# Mutations in a minibinder against halocyanin

The binder covered a patch of halocyanin, from Halobacteria, where helical segments and loops presented a tryptophan, a phenylalanine and a proline among serines and charged side chains. The binder was a 92-residue miniprotein that met this surface mainly with its third and fourth helices and the adjoining loops.

Target sequence: MERRVFLRAAAPTAAVGLAGCIGSSTPTDYDVGMGAKEFRPETLEVTAGTTVTWLNTNKQGHSVTAYEDALPDGADYFASGGFDSEQAARDDWSDSSGGTMFEGQTFEHTFEVPGEYPYFCIPHERGGMAGTVVVTAETGTASETTTTN

Starting binder sequence: QMKKELKKLLKKVKGSNKIEIVKILMELAIAAVEDEELREKMRKKFEKYKKIVEKEGYVSDELIRKVAKKILIYYDFDKEEIEEIVEIIEKQ

Computed backbone of the complex, before any changes:
Amino acid sequence: MERRVFLRAAAPTAAVGLAGCIGSSTPTDYDVGMGAKEFRPETLEVTAGTTVTWLNTNKQGHSVTAYEDALPDGADYFASGGFDSEQAARDDWSDSSGGTMFEGQTFEHTFEVPGEYPYFCIPHERGGMAGTVVVTAETGTASETTTTN
Amino acid sequence: QMKKELKKLLKKVKGSNKIEIVKILMELAIAAVEDEELREKMRKKFEKYKKIVEKEGYVSDELIRKVAKKILIYYDFDKEEIEEIVEIIEKQ
Repeated sequence: MERRVFLRAAAPTAAVGLAGCIGSSTPTDYDVGMGAKEFRPETLEVTAGTTVTWLNTNKQGHSVTAYEDALPDGADYFASGGFDSEQAARDDWSDSSGGTMFEGQTFEHTFEVPGEYPYFCIPHERGGMAGTVVVTAETGTASETTTTN
Repeated sequence: QMKKELKKLLKKVKGSNKIEIVKILMELAIAAVEDEELREKMRKKFEKYKKIVEKEGYVSDELIRKVAKKILIYYDFDKEEIEEIVEIIEKQ
């Protein structure tokens, strides 16, 4: 095993960690960036078992909120701020704006069930700020077998 | 650095009571919301708060933080600019 066993947080980020340490207080390990009213990439493909990290790279506040009725059967709900439902997240926004991620803040979710996971930013939904995580089962149709932790 | 236009507005209300300033900031926050349904929900909440503030004659720190949070979400201010806006409000 040639890889360092700094669990996920340490070993895989050696090159990225150098860049992060030198130039920025912004975390360098993330999968989805939150920009000016957009998620980058808008569609992210991962295998089941992957932990996805969102980072707000923008000065405006943003949120990550799953479209509850569109999630795969058996999937865990997710929303920044830890809301248990889409309606709870939306209702809180009009008062306390719970789940807001400011610049440099992160949110993580581990996707176990294959399927499509559409989500949006509550304050910018009507401006088109939405994305999708596409979760695939690990398959052996390629010449490689990938183990996901 | 503060946004010049917002800082100018807050300086023009210098000497005004904190209630008037917070009401102006609420209108700025409402105006920034593109989603009509969300804007209306937020407007209804803010109208309740305006009535309470007017009846009681003061603005709570929690309400100031809620309004400032909305401003920071929808407007492109940095932390120093937001902190200065809050400080100006609290000194009135």

Binder helix 4 lay across target W93, S97, T100, F102 and P123, while helix 3 ran along target D91 to D95. The binder loops reached target K37 and R126 at one edge and target K59 at another.

All structures, and every gain, loss or retention of binding, were computed rather than measured. Each design was made from the best one so far, the incumbent, and compared with it.

## K70F+I73V

The double mutation K70F+I73V, in helix 4, was predicted to bind worse than the starting design. Binder K70 had hydrogen-bonded to target S97 and the W93 backbone, whereas phenylalanine rested against target D95, S96 and S97. Valine at position 73 lost the backbone hydrogen bond to target G61 and no longer reached T100 or F102. Binder K69 also lost its bonds to the target backbone. The cost could not be assigned to either mutation alone, and the pair was dropped.

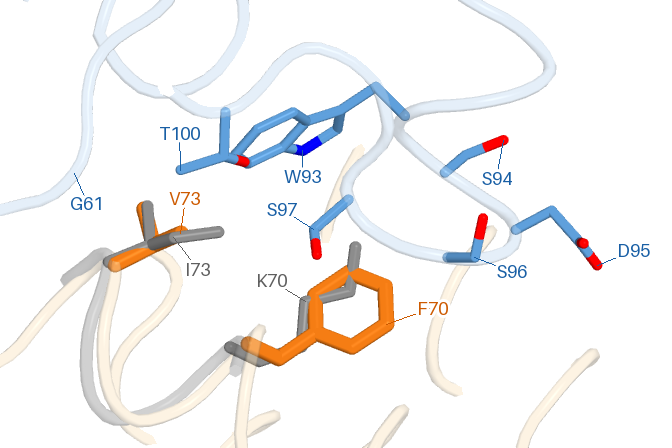
K70F+I73V, with old side chains in gray, new ones in orange, and target residues, including G61, W93, D95 and S97, in blue. The close-ups each come from a single predicted structure, whose polar contacts are dashed; only those that persist from model to model count as bonds in the text.

## L72R

Predicted affinity rose with L72R in helix 4. Both leucine and arginine lay against target F102, so no new contact explained the gain. Arginine's long chain and flat guanidinium group may have suited the aromatic ring better than branched leucine did. This design became the incumbent.

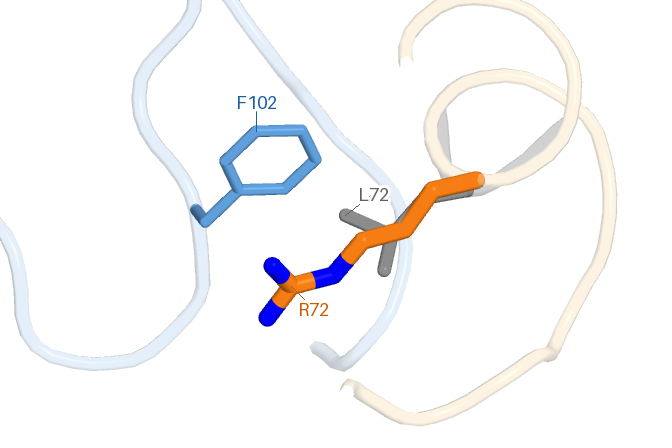
L72R beside target F102.

## R72M

R72M performed about as well as the incumbent in silico. Methionine kept the contact with target F102 and added a backbone hydrogen bond to target G61. A positive charge therefore seemed dispensable here, perhaps because methionine's polarizable sulfur also pairs well with aromatic rings. R72 was retained.

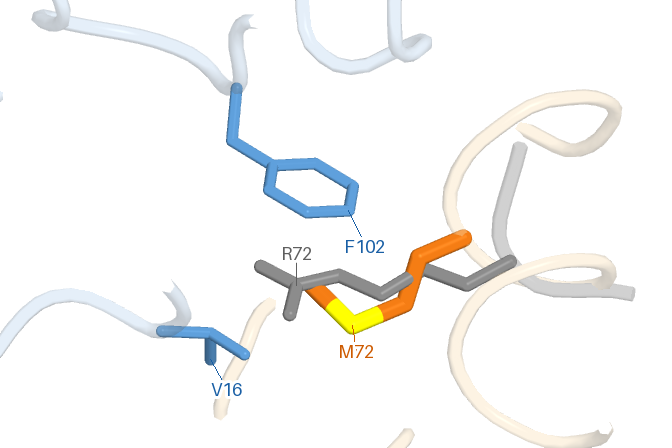
R72M with target V16 and F102.

## K66G

K66G, in helix 4, was predicted to destabilize the complex. Glycine gave up the salt bridge to target D95 and made no lasting contact of its own. In helix 3, binder K41 lost its salt bridge to target D91, and binder Y49 its hydrogen bond to D95. Both the missing charge and glycine's low helix propensity may have contributed. K66 stayed.

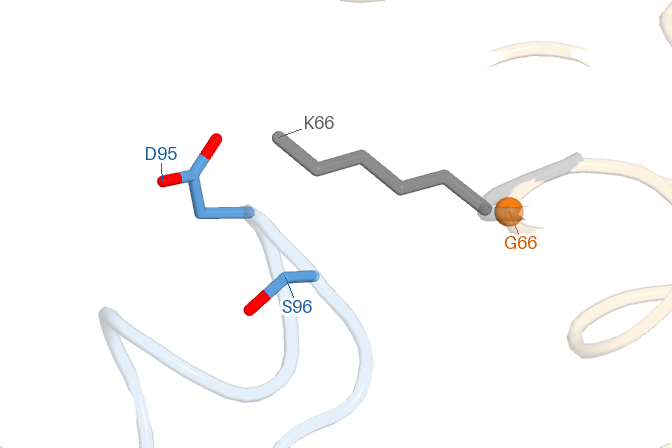
K66G near target D95 and S96.

## K66N+K69Y

Predicted affinity fell sharply with K66N+K69Y. In the incumbent, binder K66 paired with target D95, while binder K69 hydrogen-bonded to the backbone of target S96 and S97. The mutant could not be placed reliably on the target, so its contacts were unknown. Removal of these polar links was a plausible cause, although each mutation's share was unresolved. Neither was kept.

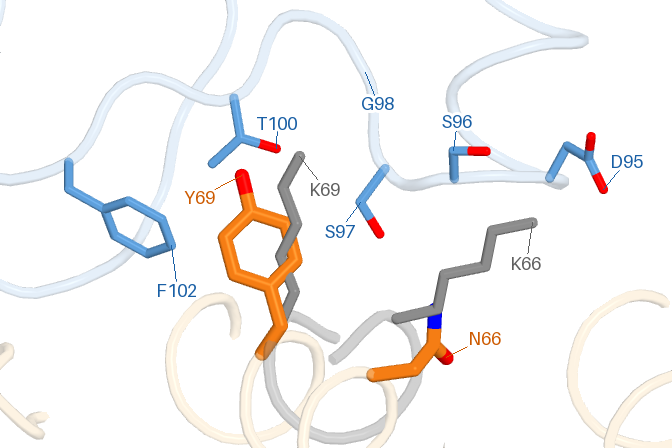
K66N+K69Y with target D95, S96, S97, G98, T100 and F102.

## L38V

The helix 3 mutation L38V underperformed in silico. Leucine had nestled against target W93 and S94, but valine only grazed them. The shorter side chain apparently lacked the reach to fill this site, despite being hydrophobic, and L38 remained.

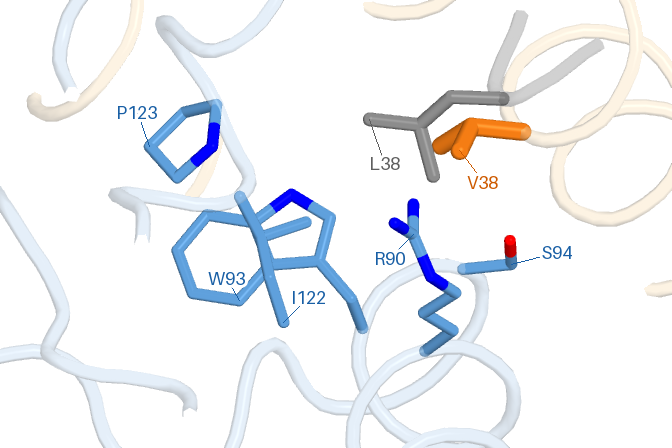
L38V among target R90, W93, S94, I122 and P123.

## E36P+K70F

The design carrying E36P+K70F was predicted to bind better. At the start of helix 3, binder E36 had made no persistent contact, whereas proline settled against target R126, as binder E34 now did too. Proline is often well tolerated in the first turn of a helix. In helix 4, F70 exchanged lysine's hydrogen bonds for packing against target D95 and S97.

K70F had now appeared in both an unfavorable and a favorable pair, and its own effect could not be separated from those of its partners. Both E36P and K70F joined L72R in the incumbent.

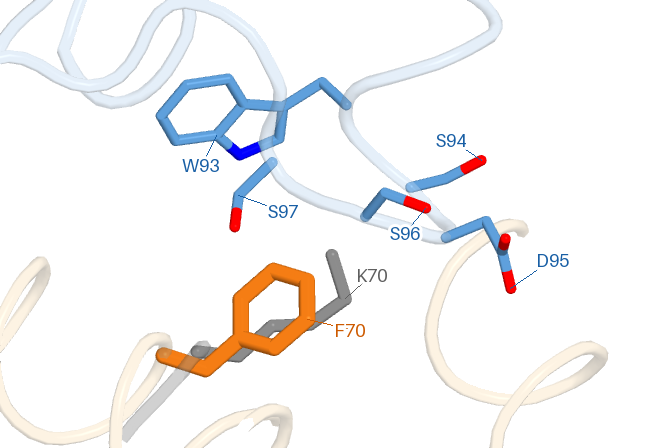
The K70F mutation of this pair, with target W93 through S97.

## K69L

K69L, in helix 4, was predicted to destabilize the complex severely. Leucine still touched target F102 but lost the hydrogen bonds to target S96 and S97. The links from binder Y49 and K66 to target D95 also disappeared, and a new salt bridge from binder D78 to target K59 did not compensate. Lysine's amino group, a good donor to backbone carbonyls, probably helped seat the binder along this stretch. The mutation was discarded.

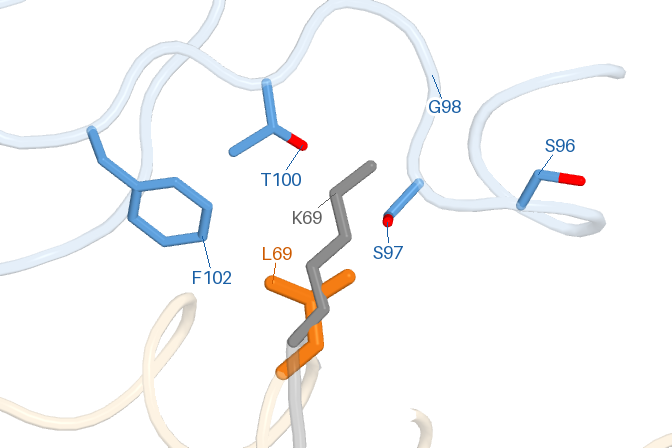
K69L beside target S96, S97, G98, T100 and F102.

## L38Q

With L38Q, predicted affinity fell steeply. Glutamine still met target W93, but neither it nor binder M42 now lay against target S94. The contact changes were modest for so large an effect, which may have reflected the cost of burying a polar amide beside the tryptophan. Together with L38V, this suggested a need for both reach and hydrophobicity, and leucine was kept.

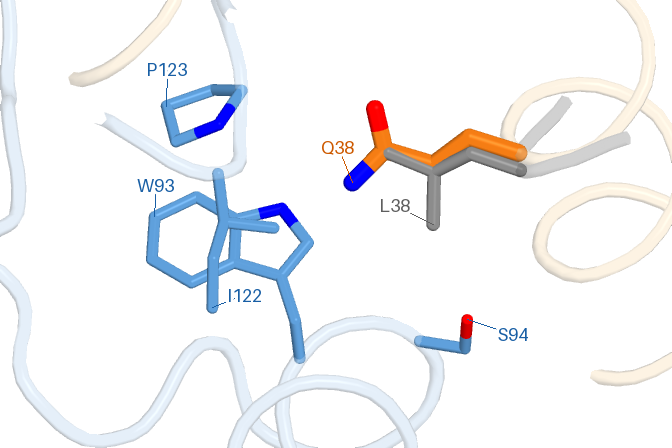
L38Q with target W93, S94, I122 and P123.

## K69Y

On its own, K69Y was predicted to bind far worse and was rejected. No dependable model of the complex emerged, so the tyrosine's contacts could not be described. A rigid ring presumably could not reproduce lysine's bonding to the backbone of target S96 and S97. K69Y might thus have sufficed for the earlier loss with K66N+K69Y, although the incumbent had since changed.

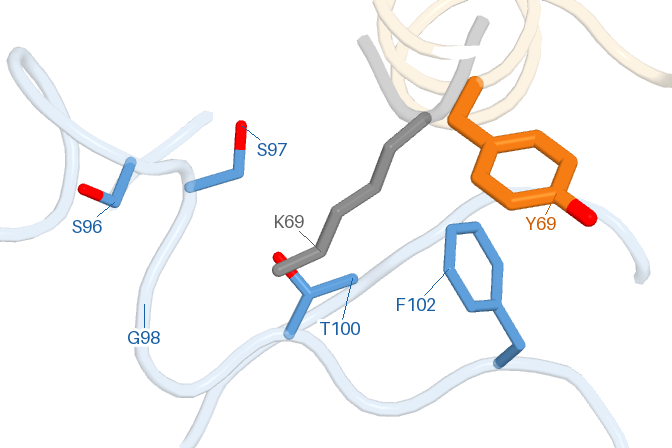
K69Y shown with target S96, S97, G98, T100 and F102.

## D76G

D76G, in the loop after helix 4, outperformed the incumbent in silico. Aspartate had leaned on target K59 without forming a salt bridge, and glycine only brushed target K59 and Q60. Binder K3 no longer sat close to the like-charged target K59. Relief of that repulsion, or glycine's greater backbone freedom, may have helped, but the contacts did not settle the cause. D76G was carried forward.

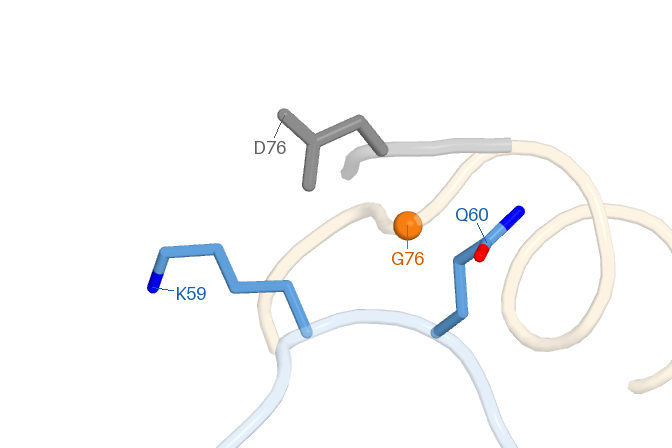
D76G near target K59 and Q60.

## R72K

Predicted affinity fell with R72K. Lysine preserved both the charge and the contact with target F102, so the contacts offered no clear explanation. Since methionine had matched arginine while leucine and lysine fell short, the ring seemed to prefer a long side chain with a flat or polarizable end. The incumbent kept R72.

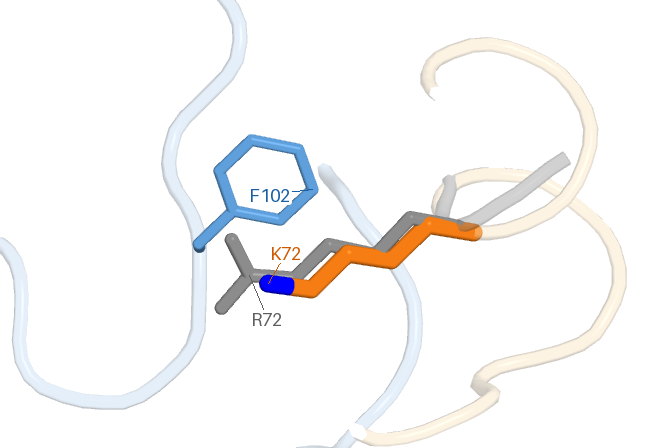
R72K next to target F102.

## K69M

K69M was predicted to bind worse than the incumbent. Methionine maintained the packing against target F102 but could not donate hydrogen bonds to the backbone of target S96 and S97. Because it resembles lysine in shape, this result again pointed to the amino group as the useful feature. K69 was retained.

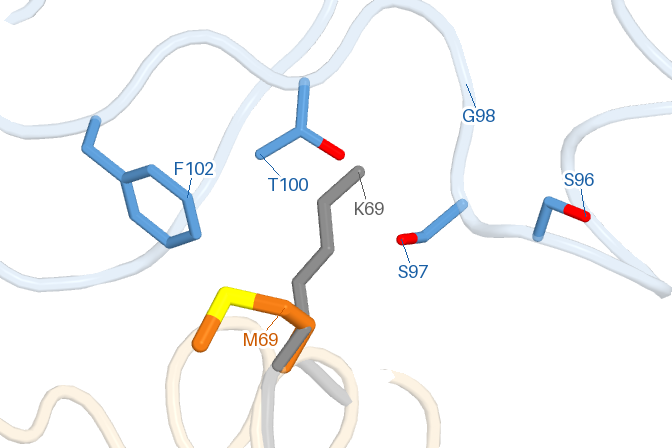
K69M among target S96, S97, G98, T100 and F102.

## F77L

The loop mutation F77L left predicted affinity essentially unchanged. Phenylalanine and leucine each made only glancing contact with target K59, consistent with a peripheral position. Small contact shifts elsewhere had no evident net effect, and the incumbent stood.

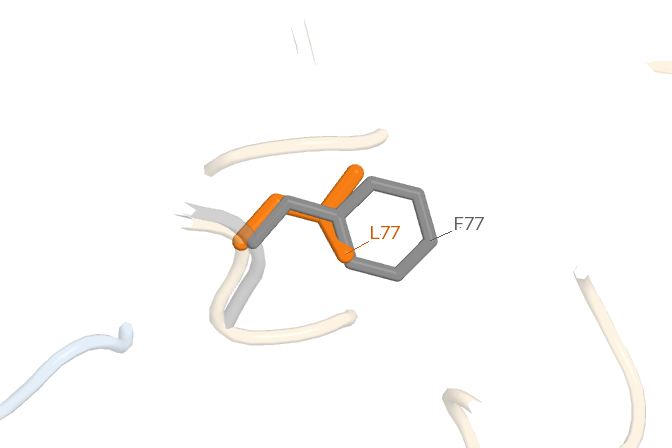
F77L, with no target residue close enough to be drawn.

## I73A+Y74F

Together, the helix 4 mutations I73A+Y74F underperformed in silico. Alanine kept the backbone hydrogen bond to target G61 but gave up isoleucine's packing against target G61, W93, T100, F102 and P123. Phenylalanine at position 74 kept the backbone bond to target Q60 and lay against W93 and P123, but without a hydroxyl it lost the hydrogen bond to W93. Either loss could have mattered, and neither mutation was adopted.

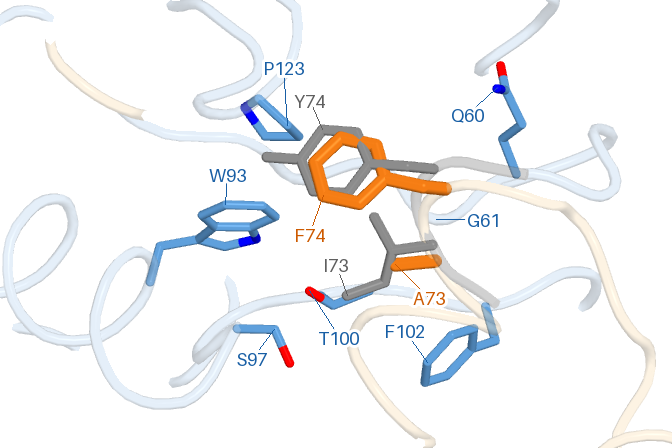
I73A+Y74F with target residues including Q60, G61, W93, F102 and P123.

## E34R

The charge reversal E34R, in the loop before helix 3, was predicted to destabilize the complex strongly. Glutamate had formed a salt bridge with target K37, rested on target R126 and hydrogen-bonded to the backbone of target G127. Arginine merely skimmed R126 and G127. A positive side chain was probably unwelcome near the target's lysine and arginine, and E34 stayed.

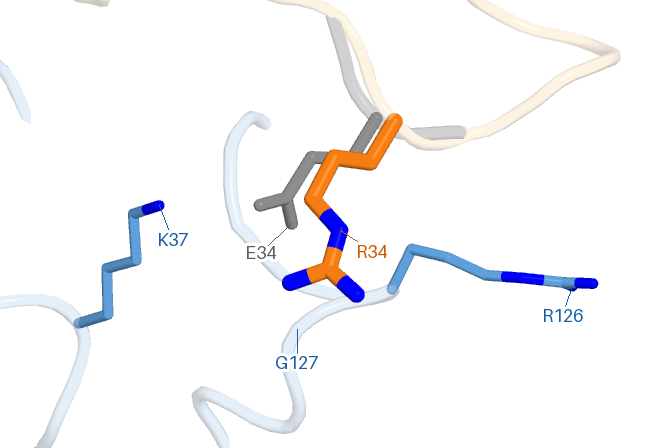
E34R near target K37, R126 and G127.

## Y49K+I73A

Y49K+I73A was predicted to bind about as well as the incumbent. In helix 3, binder Y49 had hydrogen-bonded to target D95, whereas lysine formed a salt bridge with it and bonded to its backbone. Alanine at position 73 again kept only the backbone bond to target G61. The new charge pair may have offset the lost packing, or I73A may have cost little in the first place. Neither mutation was tested alone, and the incumbent was unchanged.

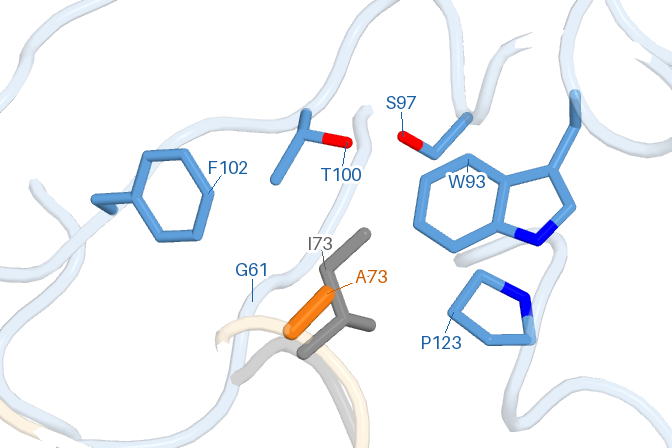
The I73A mutation of this pair, with target G61, W93, S97, T100, F102 and P123.

## F70V

Predicted affinity fell when F70V was introduced into helix 4. Phenylalanine had covered target D95 and S97, whereas valine scarcely reached S97, and binder K66 lost its salt bridge to target D95. The small, branched side chain probably left this part of the interface underfilled. F70 was kept.

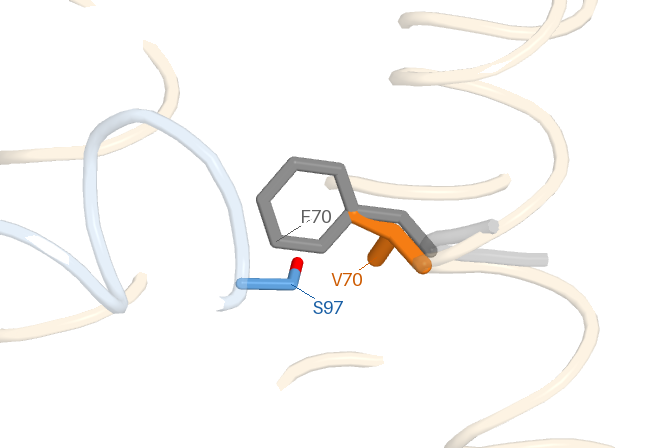
F70V beside target S97, with the old binder laid onto the new pose.

## The final design and what the target favors

The best design was the incumbent established by D76G, which carried E36P+K70F+L72R+D76G. It was predicted to bind far better than the starting design, and its interface was modelled with confidence.

Final binder sequence: QMKKELKKLLKKVKGSNKIEIVKILMELAIAAVEDPELREKMRKKFEKYKKIVEKEGYVSDELIRKVAKFIRIYYGFDKEEIEEIVEIIEKQ

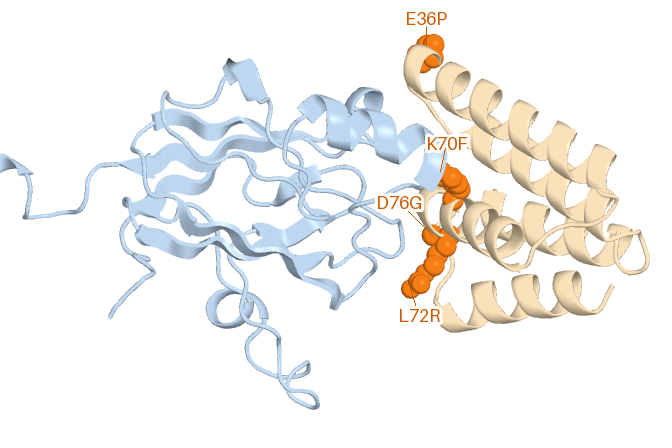
The whole final complex, with the target in pale blue, the binder in pale orange and the side chains that differ from the start as orange spheres.

The predictions depended most on binder positions 34, 38 and 69. They favored glutamate at 34 to pair with target K37, leucine at 38 to fill the space against target W93 and S94, and lysine at 69 to bond with the backbone of target S96 and S97. In support, they favored lysine at 66 facing target D95, a large side chain such as phenylalanine at 70, and arginine or methionine at 72 against target F102. Glycine was preferred to aspartate at 76. Proline at 36 was supported only together with K70F, and the evidence for binder I73 and Y74 likewise came only from paired mutations.

The same predictions argued against a positive charge at binder position 34, a shorter or polar residue at 38, glycine at 66, hydrophobic or aromatic replacements at 69, valine at 70, and lysine or leucine at 72. Overall, they favored a binder that packed closely against the target's aromatic residues, offered hydrogen bonds to the backbone of its serine-rich stretch, and met target K37 and D95 with opposite charges.